# Minibinder design against a Bacteroidota RimM N-terminal domain-containing protein

Target sequence: MPELTVCGVVVKSHGLKGQVIIHFYQLIQQPRFLTIALADGNSVPYRITLFKPHQKEWLVAFEGLNTVTDVGILIKRNVLIDPQFLKPTNAVSRIGYQCFDKTYGFFGIVSKEIKNQNAQWFEIEPGNRIIPQIQDWIKSIDASAKTIHFELPEGILNL

Starting binder: QRLTAGHKEYLRETLRFHRLTNNFTEEQKRALAEQLARIDPSARDRIFDAVFNGEDLDALERAIEEAPQ

A model of the two together, with the target as the first chain:
Amino acid sequence: MPELTVCGVVVKSHGLKGQVIIHFYQLIQQPRFLTIALADGNSVPYRITLFKPHQKEWLVAFEGLNTVTDVGILIKRNVLIDPQFLKPTNAVSRIGYQCFDKTYGFFGIVSKEIKNQNAQWFEIEPGNRIIPQIQDWIKSIDASAKTIHFELPEGILNL
Amino acid sequence: QRLTAGHKEYLRETLRFHRLTNNFTEEQKRALAEQLARIDPSARDRIFDAVFNGEDLDALERAIEEAPQ
């Protein structure tokens, strides 16, 4: 069995249909299951059926847990995850990189990077352009030249 | 309003990022809302409210998916 690590805590129930609020201590990639360390000493995997942001935390529901009573045993318990789903801290900044598109050519300079759980994006000046960091759209990143070469969907730079 | 597949993908991913993080400036929210309002001009006020308040975004995601190409 893979060795699991603590990644968060179940804060409280939410609503009447077995949803819970989870606070995660760091960014994760959404797995199919989250494991909860129960009071009896067992760690039980639950399949995720709902996983979305809720204020500064996360709203989560699990297969088979459909009522407030069903999730009561989860409250205030540690959430465990296979470490492969933890996102590493990214120390490399792309701010200041020149951005080129295969068809459009040069279109600006990265002014900001913003990260979330499974997506990152660039803000590019001029124009306050927002470009998601989609692997298929990024052709290369050259740290020496401080350039990013994209193949963006046709026409999005003319919006 | 017609969208290319690439425009749909851009709008879908940008709206998803807004939904997941709520980390856009007011200027960026306005730009997103303007682009979405081109899909359904009759719903402009509702679209702006949804984008700025961060509520009812599921309906906007569905509208992007259903928009004609």

All structures and outcomes here were computed, and none was confirmed by experiment.

## Helix 1 and the turn into helix 2

In round 1, carrying p.Phe24Leu/p.Gln28Val, the binder was predicted to bind worse than the template (the best design so far, here the starting one). The swaps removed an aromatic ring from the loop after helix 1 and a polar amide from helix 2. Neither design could be placed reliably on the target, so contacts offered no explanation.

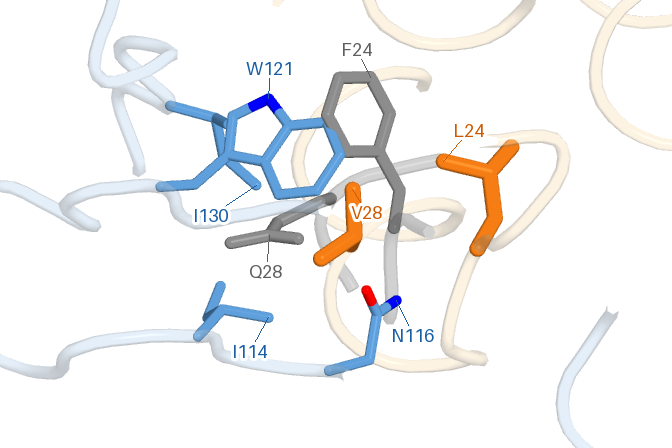
Swaps p.Phe24Leu/p.Gln28Val near the target's Trp121 and Ile130, with the old binder overlaid on the new pose, old side chains gray, new ones orange and target residues blue. Dashes in these pictures mark polar contacts in a single prediction; a bond that most other predictions lack is treated as absent in the text.

In round 2, adding p.Tyr10Met was expected to weaken binding. A flexible thioether replaced a ring and its hydroxyl in helix 1. The pose remained uncertain, but as this swap came alone, the result suggested that tyrosine suited the position better.

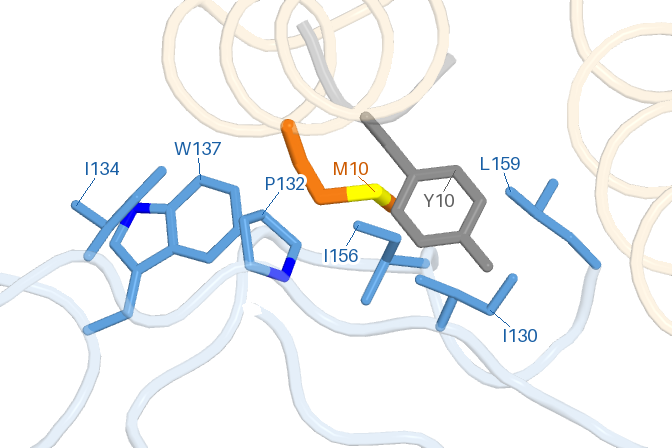
Swap p.Tyr10Met with the target's Ile130, Pro132, Trp137 and Leu159.

Round 3 set p.Arg16Lys/p.Leu20Met against the template, and the two were predicted to bind about equally. Both helix 1 swaps were conservative, one keeping a positive charge and the other a hydrophobic chain. No dependable pose emerged, and the template was kept.

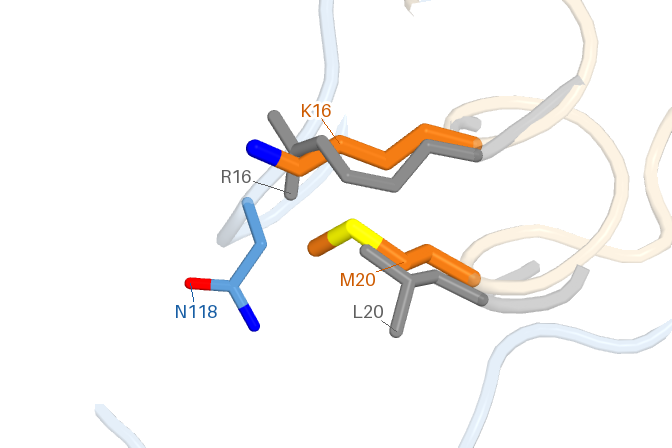
Swaps p.Arg16Lys/p.Leu20Met beside the target's Asn118, with the old binder overlaid on the new pose.

For the p.Phe17Asp/p.Phe24Lys variant of round 4, the computed affinity declined. Two aromatic rings, in helix 1 and the loop, gave way to charges. Burying a charge is usually costly, though without a credible pose this remained a guess.

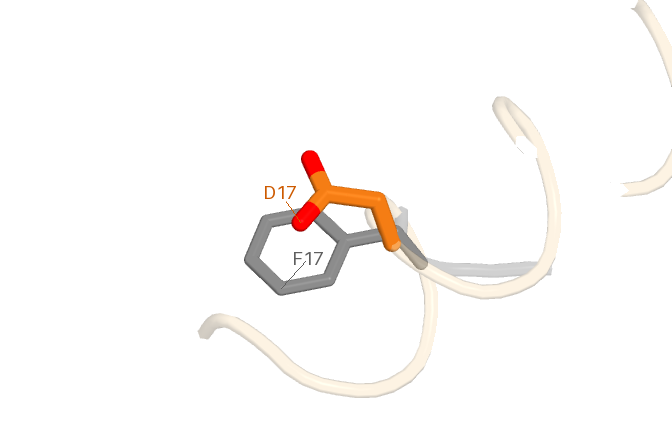
Swap p.Phe17Asp, with the old binder overlaid on the new pose and no target residue near enough to draw.

Round 5 assessed p.Glu13Asp/p.Leu20Ile/p.Phe24Tyr, which was modelled as binding less strongly than the template. In helix 1 it shortened an acid and introduced a β-branched residue, both less favorable to helices, and in the loop it added a hydroxyl. The binder's placement was still unresolved, and no one swap could be blamed.

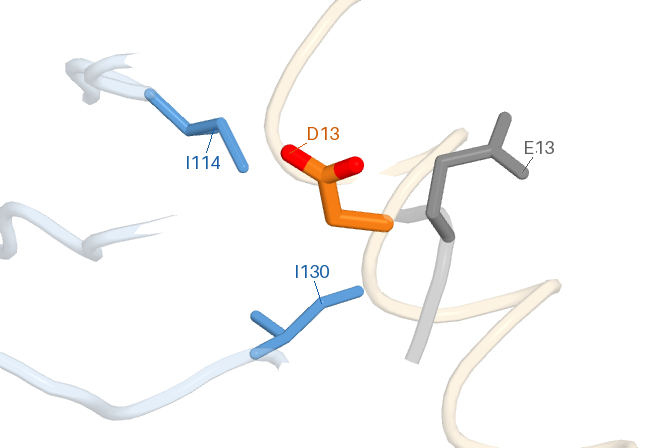
Swap p.Glu13Asp with the target's Ile114 and Ile130, the old binder overlaid on the new pose.

In round 6, p.Asn23Met/p.Gln28Ala was predicted to destabilize the complex. Polar amides in the loop and helix 2 became nonpolar side chains. There were again no trustworthy contacts to compare.

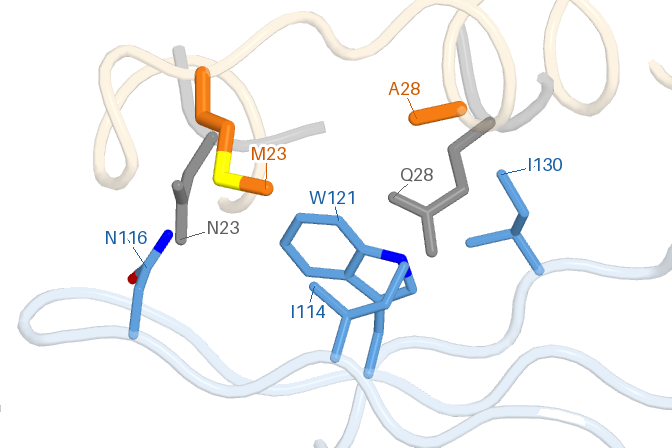
Swaps p.Asn23Met/p.Gln28Ala near the target's Trp121 and Ile130, with the old binder overlaid on the new pose.

Carrying p.Glu9Arg/p.Glu13Asp in round 7, the binder was expected to bind worse than the template. One charge was reversed and another drawn closer to the backbone, a turn apart on helix 1. The docking stayed too uncertain to show why that mattered.

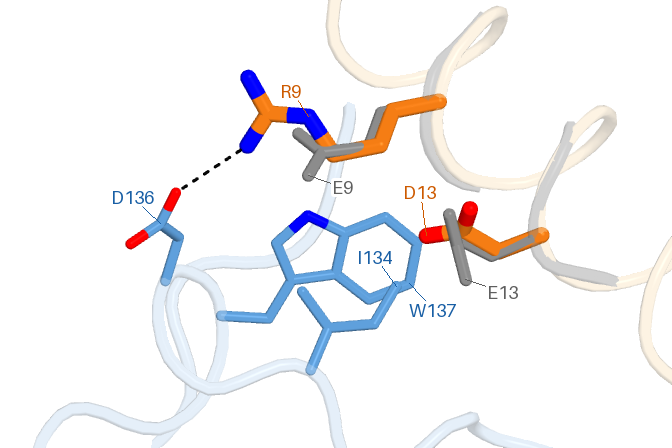
Swaps p.Glu9Arg/p.Glu13Asp near the target's Ile134, Asp136 and Trp137, with the old binder overlaid on the new pose.

In round 8, adding p.Phe17Leu/p.Glu27Ala made predicted binding far tighter, and this variant became the template. A well-defined pose appeared, with Leu17 in helix 1 resting against the target's Ala119, Trp121 and Pro132, on neighboring strands. Leucine may have fitted this hydrophobic patch better than a rigid ring. Ala27 in helix 2 made no consistent contact, but losing a charge or favoring the helix could also have helped, so the credit belonged to the pair.

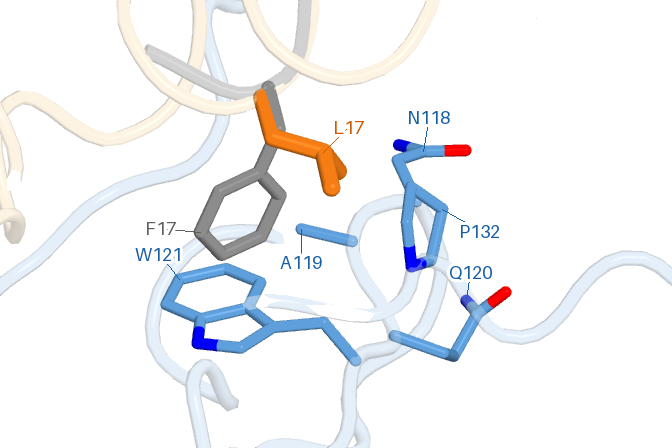
Swap p.Phe17Leu with the target's Ala119, Trp121 and Pro132, the old binder overlaid on the new pose.

Round 9 compared p.Gln28Arg with the template, and the variant was predicted to bind far more weakly. Gln28 had hydrogen-bonded to the target's Glu123 and Asn128 and lain against Asn128 and Ile130. With arginine, the pose was no longer reliable. Although a salt bridge to Glu123 might have seemed attractive, the longer, charged side chain probably could not be accommodated so close to these strands.

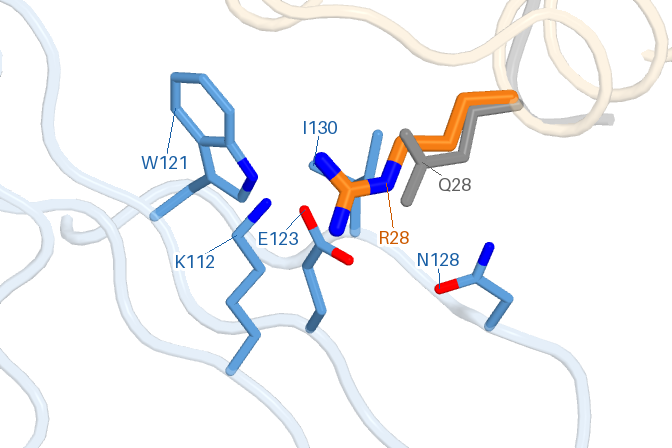
Swap p.Gln28Arg with the target's Glu123, Asn128 and Ile130, the variant overlaid on the earlier pose.

## The target's C-terminal end and the patch around Pro132

For p.Gly6Ala/p.Arg38Ile in round 10, the modelled affinity fell sharply. Gly6 in helix 1 had only grazed the target's Pro153 and Ile156, and Arg38 in helix 2 had brushed its Leu159. The variant lacked a dependable pose. Such light contacts did not explain so large a loss, though crowding at position 6 or removal of the charge at 38 might have contributed.

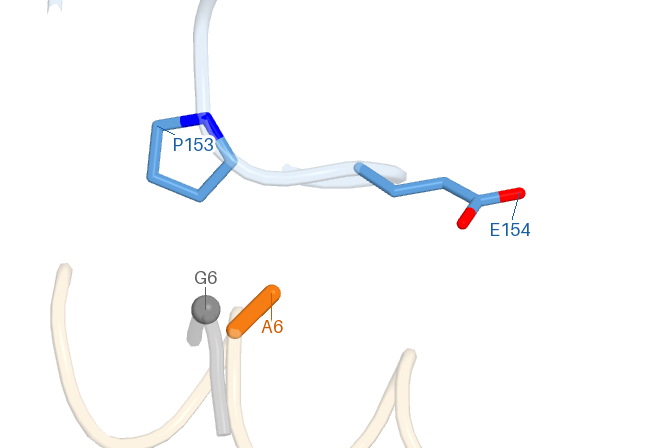
Swap p.Gly6Ala beside the target's Pro153 and Glu154.

Round 11 assessed p.Gly6Lys/p.His7Gln, which was predicted to bind less strongly than the template. Lys6 leaned on the target's Pro153, where glycine had made only glancing contact. Next to it in helix 1, His7 had rested on the target's Leu159, whereas Gln7 merely skimmed Pro153 through Ile156 and Leu159. The lysine may have held this end of the helix away from the target, but the two effects could not be separated here.

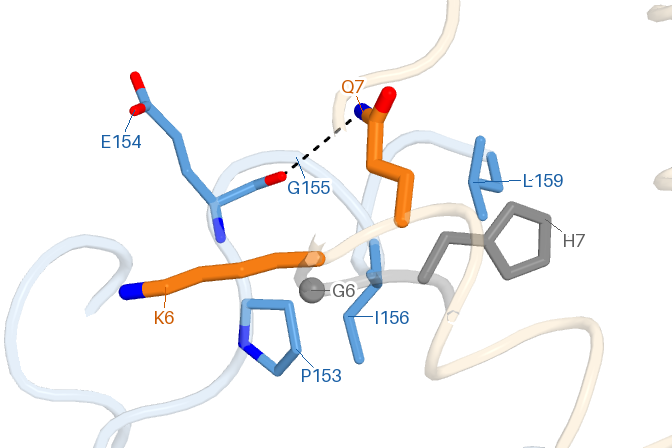
Swaps p.Gly6Lys/p.His7Gln with the target's Pro153, Glu154, Gly155, Ile156 and Leu159.

In round 12, p.Gly6Met/p.Leu17Met greatly destabilized the predicted complex. No reliable pose remained to preserve Leu17's fit against the target's Ala119, Trp121 and Pro132. Methionine is hydrophobic too, but unbranched and more flexible. All three replacements of Gly6 had accompanied losses, suggesting limited room there, although each had come with a second swap.

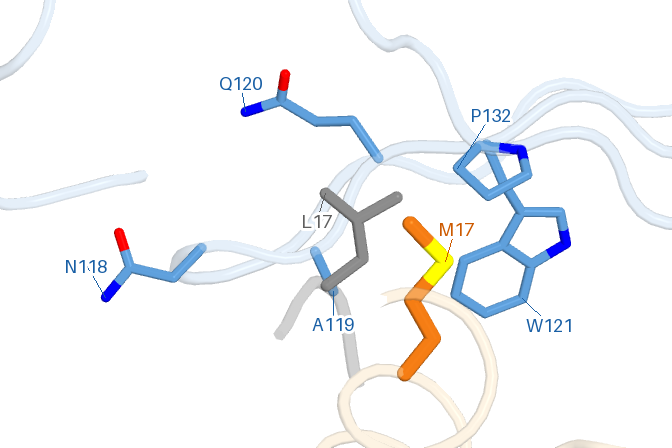
Swap p.Leu17Met with the target's Ala119, Trp121 and Pro132.

Carrying p.Thr14Val in round 13, the binder was predicted to bind better, and it became the template. Thr14 in helix 1 had scarcely reached the target's Pro132, while Val14 nestled against both Ile130 and Pro132. The two side chains have nearly the same shape, with a methyl in place of the hydroxyl. This isolated swap therefore suggested that the site preferred a fully nonpolar surface.

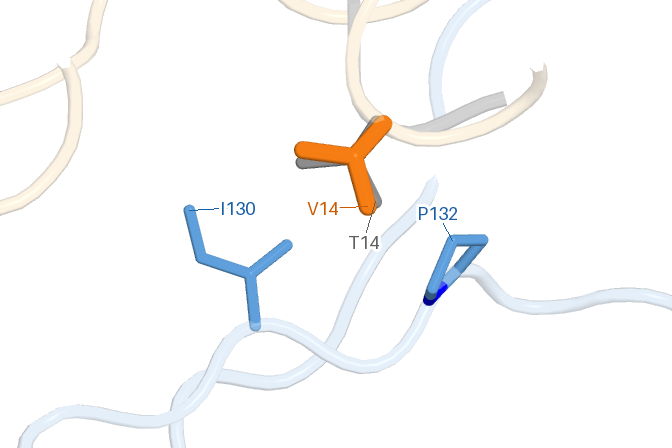
Swap p.Thr14Val with the target's Ile130 and Pro132.

## The target's Gly155 loop and Trp121

In round 14, adding p.His7Gln/p.Asn23Leu was expected to tighten binding, and both swaps entered the template. Where His7 had lain against the target's Leu159, Gln7 hydrogen-bonded to the Gly155 backbone and contacted Gly155, Ile156 and Leu159. In the binder's loop, Asn23 had touched the target's Leu27, while Leu23 settled on its Trp121, a natural partner for an aliphatic side chain.

Elsewhere, the binder's Thr4 gained a hydrogen bond to the target's Glu154 backbone, and its Leu11 and Gln35 reached Leu159. Its Gln28 let go of the target's Asn128. The contrast with round 11 suggested that the value of Gln7 depended on an unobstructed position 6, or that Leu23 supplied much of the gain.

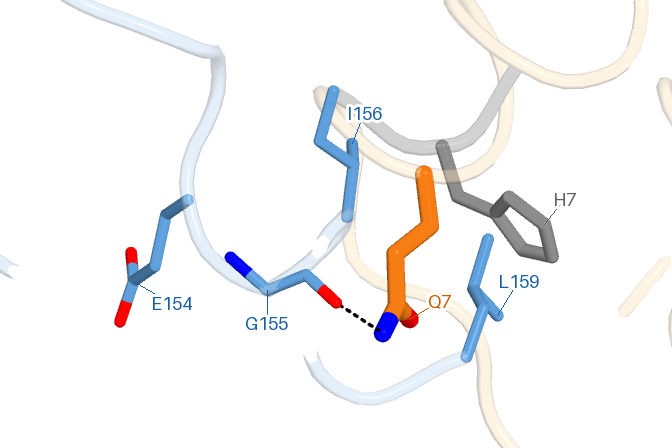
Swap p.His7Gln with the target's Glu154, Gly155, Ile156 and Leu159.

Round 15 set p.Gln7Met/p.Thr21Tyr against the template, and the variant's computed binding was weaker. Met7 still touched the target's Gly155 and Leu159 but lost the backbone hydrogen bond and the Ile156 contact. At the end of helix 1, Tyr21 kept threonine's contact with the target's Trp121, added Ala119 and hydrogen-bonded to Asn116. The binder's Gln28 regained the target's Asn128, but Thr4 lost its bond to Glu154 and Leu20 left Asn118. The new contacts apparently did not make up for those lost.

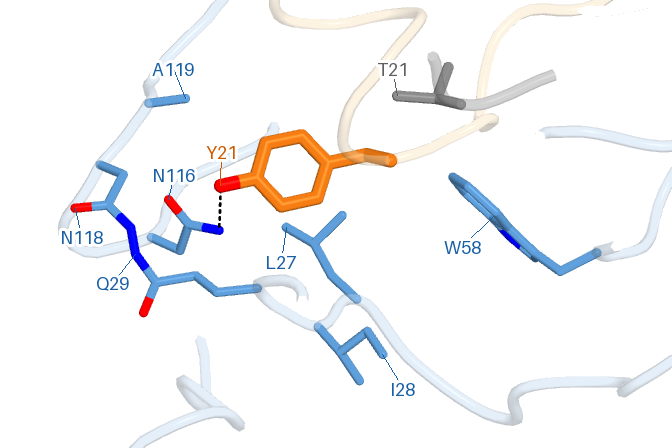
Swap p.Thr21Tyr with target residues including Leu27, Asn116, Asn118 and Ala119.

For p.Gln7Leu/p.Thr21Met in round 16, the predicted affinity declined. Leu7 retained only the target's Leu159, while Met21 added its Ala119 to the existing Trp121 contact. The binder's Thr4 lost its hydrogen bond, and its Leu11 and Arg38 slipped off Leu159. As in round 15, a side chain unable to donate a hydrogen bond at position 7 coincided with a looser hold on the target's C-terminal end, though the extra bulk at 21 may also have been costly.

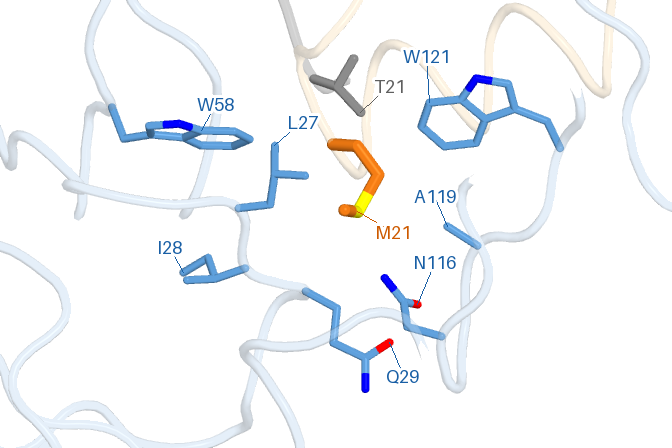
Swap p.Thr21Met with target residues including Leu27, Asn116, Ala119 and Trp121.

Round 17 assessed p.Gln7Ala/p.Leu11Ala, which was modelled as binding far less strongly than the template. Ala7 lost the hydrogen bond and only grazed the target's Glu154 and Ile156. One helical turn along, Ala11 no longer reached the target's Leu159, which also lost the binder's Tyr10 and Gln35. The binder's Glu9 and Glu13 picked up contacts with the target's Trp137, including a hydrogen bond from Glu9, which also touched Pro153. Trimming both side chains seemed to dismantle the cradle around Leu159 and let the helix shift.

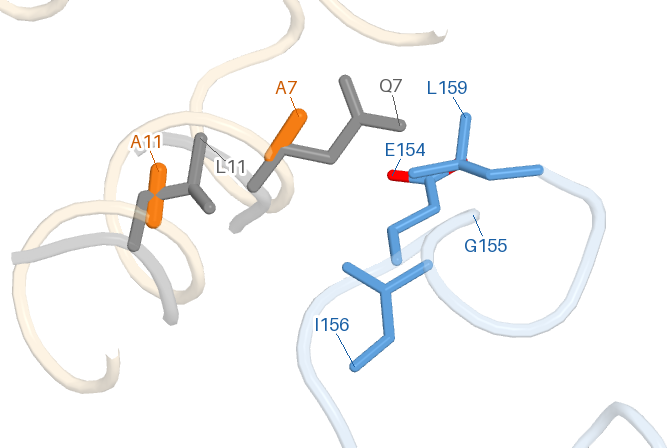
Swaps p.Gln7Ala/p.Leu11Ala with the target's Glu154, Gly155, Ile156 and Leu159.

## The strands around the target's Glu123

In round 18, p.Thr25Ser/p.Gln28Ala/p.Ala63Ile was predicted to stabilize the complex, and all three swaps were kept. Thr25 in the loop had made no lasting contact, whereas Ser25 hydrogen-bonded to the target's Glu123 through both backbone and side chain. Ala28 gave up glutamine's bond to Glu123 but sat against that residue and Ile130. The binder's Leu23 gained a backbone hydrogen bond to the target's Lys112, while its Arg38 stopped packing against Leu159. Position 63, in helix 4, had no persistent target contact before or after.

The smaller side chains may have let the loop approach the target, with serine taking over the bond to Glu123. Ala28 had also been part of the loss in round 6, however, so its value probably depended on its surroundings.

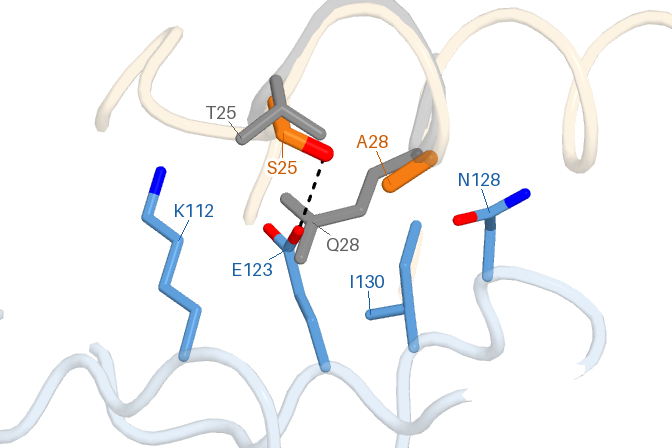
Swaps p.Thr25Ser/p.Gln28Ala with the target's Lys112, Glu123, Asn128 and Ile130, the old binder overlaid on the new pose.

## The complete interface

The round 18 design was the best overall, with a confidently modelled interface and far stronger predicted binding than the start. It carried p.His7Gln/p.Thr14Val/p.Phe17Leu/p.Asn23Leu/p.Thr25Ser/p.Glu27Ala/p.Gln28Ala/p.Ala63Ile.

Final binder: QRLTAGQKEYLREVLRLHRLTNLFSEAAKRALAEQLARIDPSARDRIFDAVFNGEDLDALERIIEEAPQ

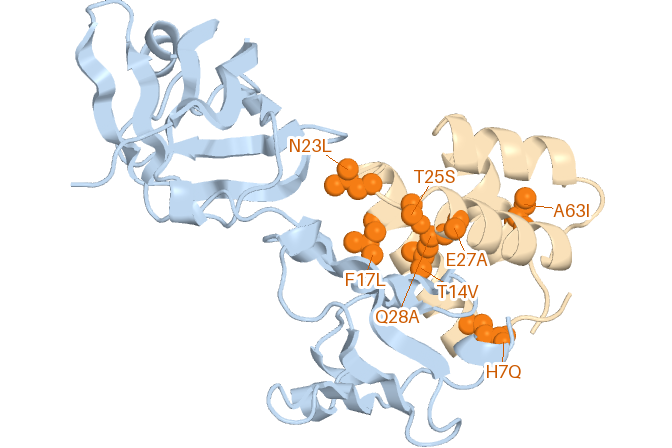
The final complex, with the target pale blue, the binder pale orange and side chains that differ from the start shown as orange spheres.

## What the target wanted from a binder

The predictions favored a nonpolar face over the target's Trp121, Ile130 and Pro132, supplied by the binder's Val14, Leu17, Leu23 and Phe24, with compact Thr21 alongside. Valine over threonine at 14 was the only gain traced to a single swap. They also favored tyrosine at binder position 10, whose ring met the target's Pro132, Trp137, Ile156 and Leu159 and whose side chain could hydrogen-bond to the Ile130 backbone.

At the target's C-terminal end, the preferred binder had a hydrogen-bonding glutamine at 7 for Gly155, with Leu11 and Gln35 against Leu159 and Arg38 bonded to that residue's backbone. Near the target's Glu123 and Asn128, the preferred binder residues were small: a serine at 25 for hydrogen bonding and alanines at 27, 28 and 31.

In the binder, the predictions argued most directly against arginine at 28 and methionine at 10. Less certainly, because these swaps came in combinations, they disfavored any of the side chains tried in place of Gly6, nonpolar residues at 7, trimming Leu11, aspartate at 13, charges at 17 and 24, methionine at 17, bulk at 21 and replacing Arg38 with isoleucine.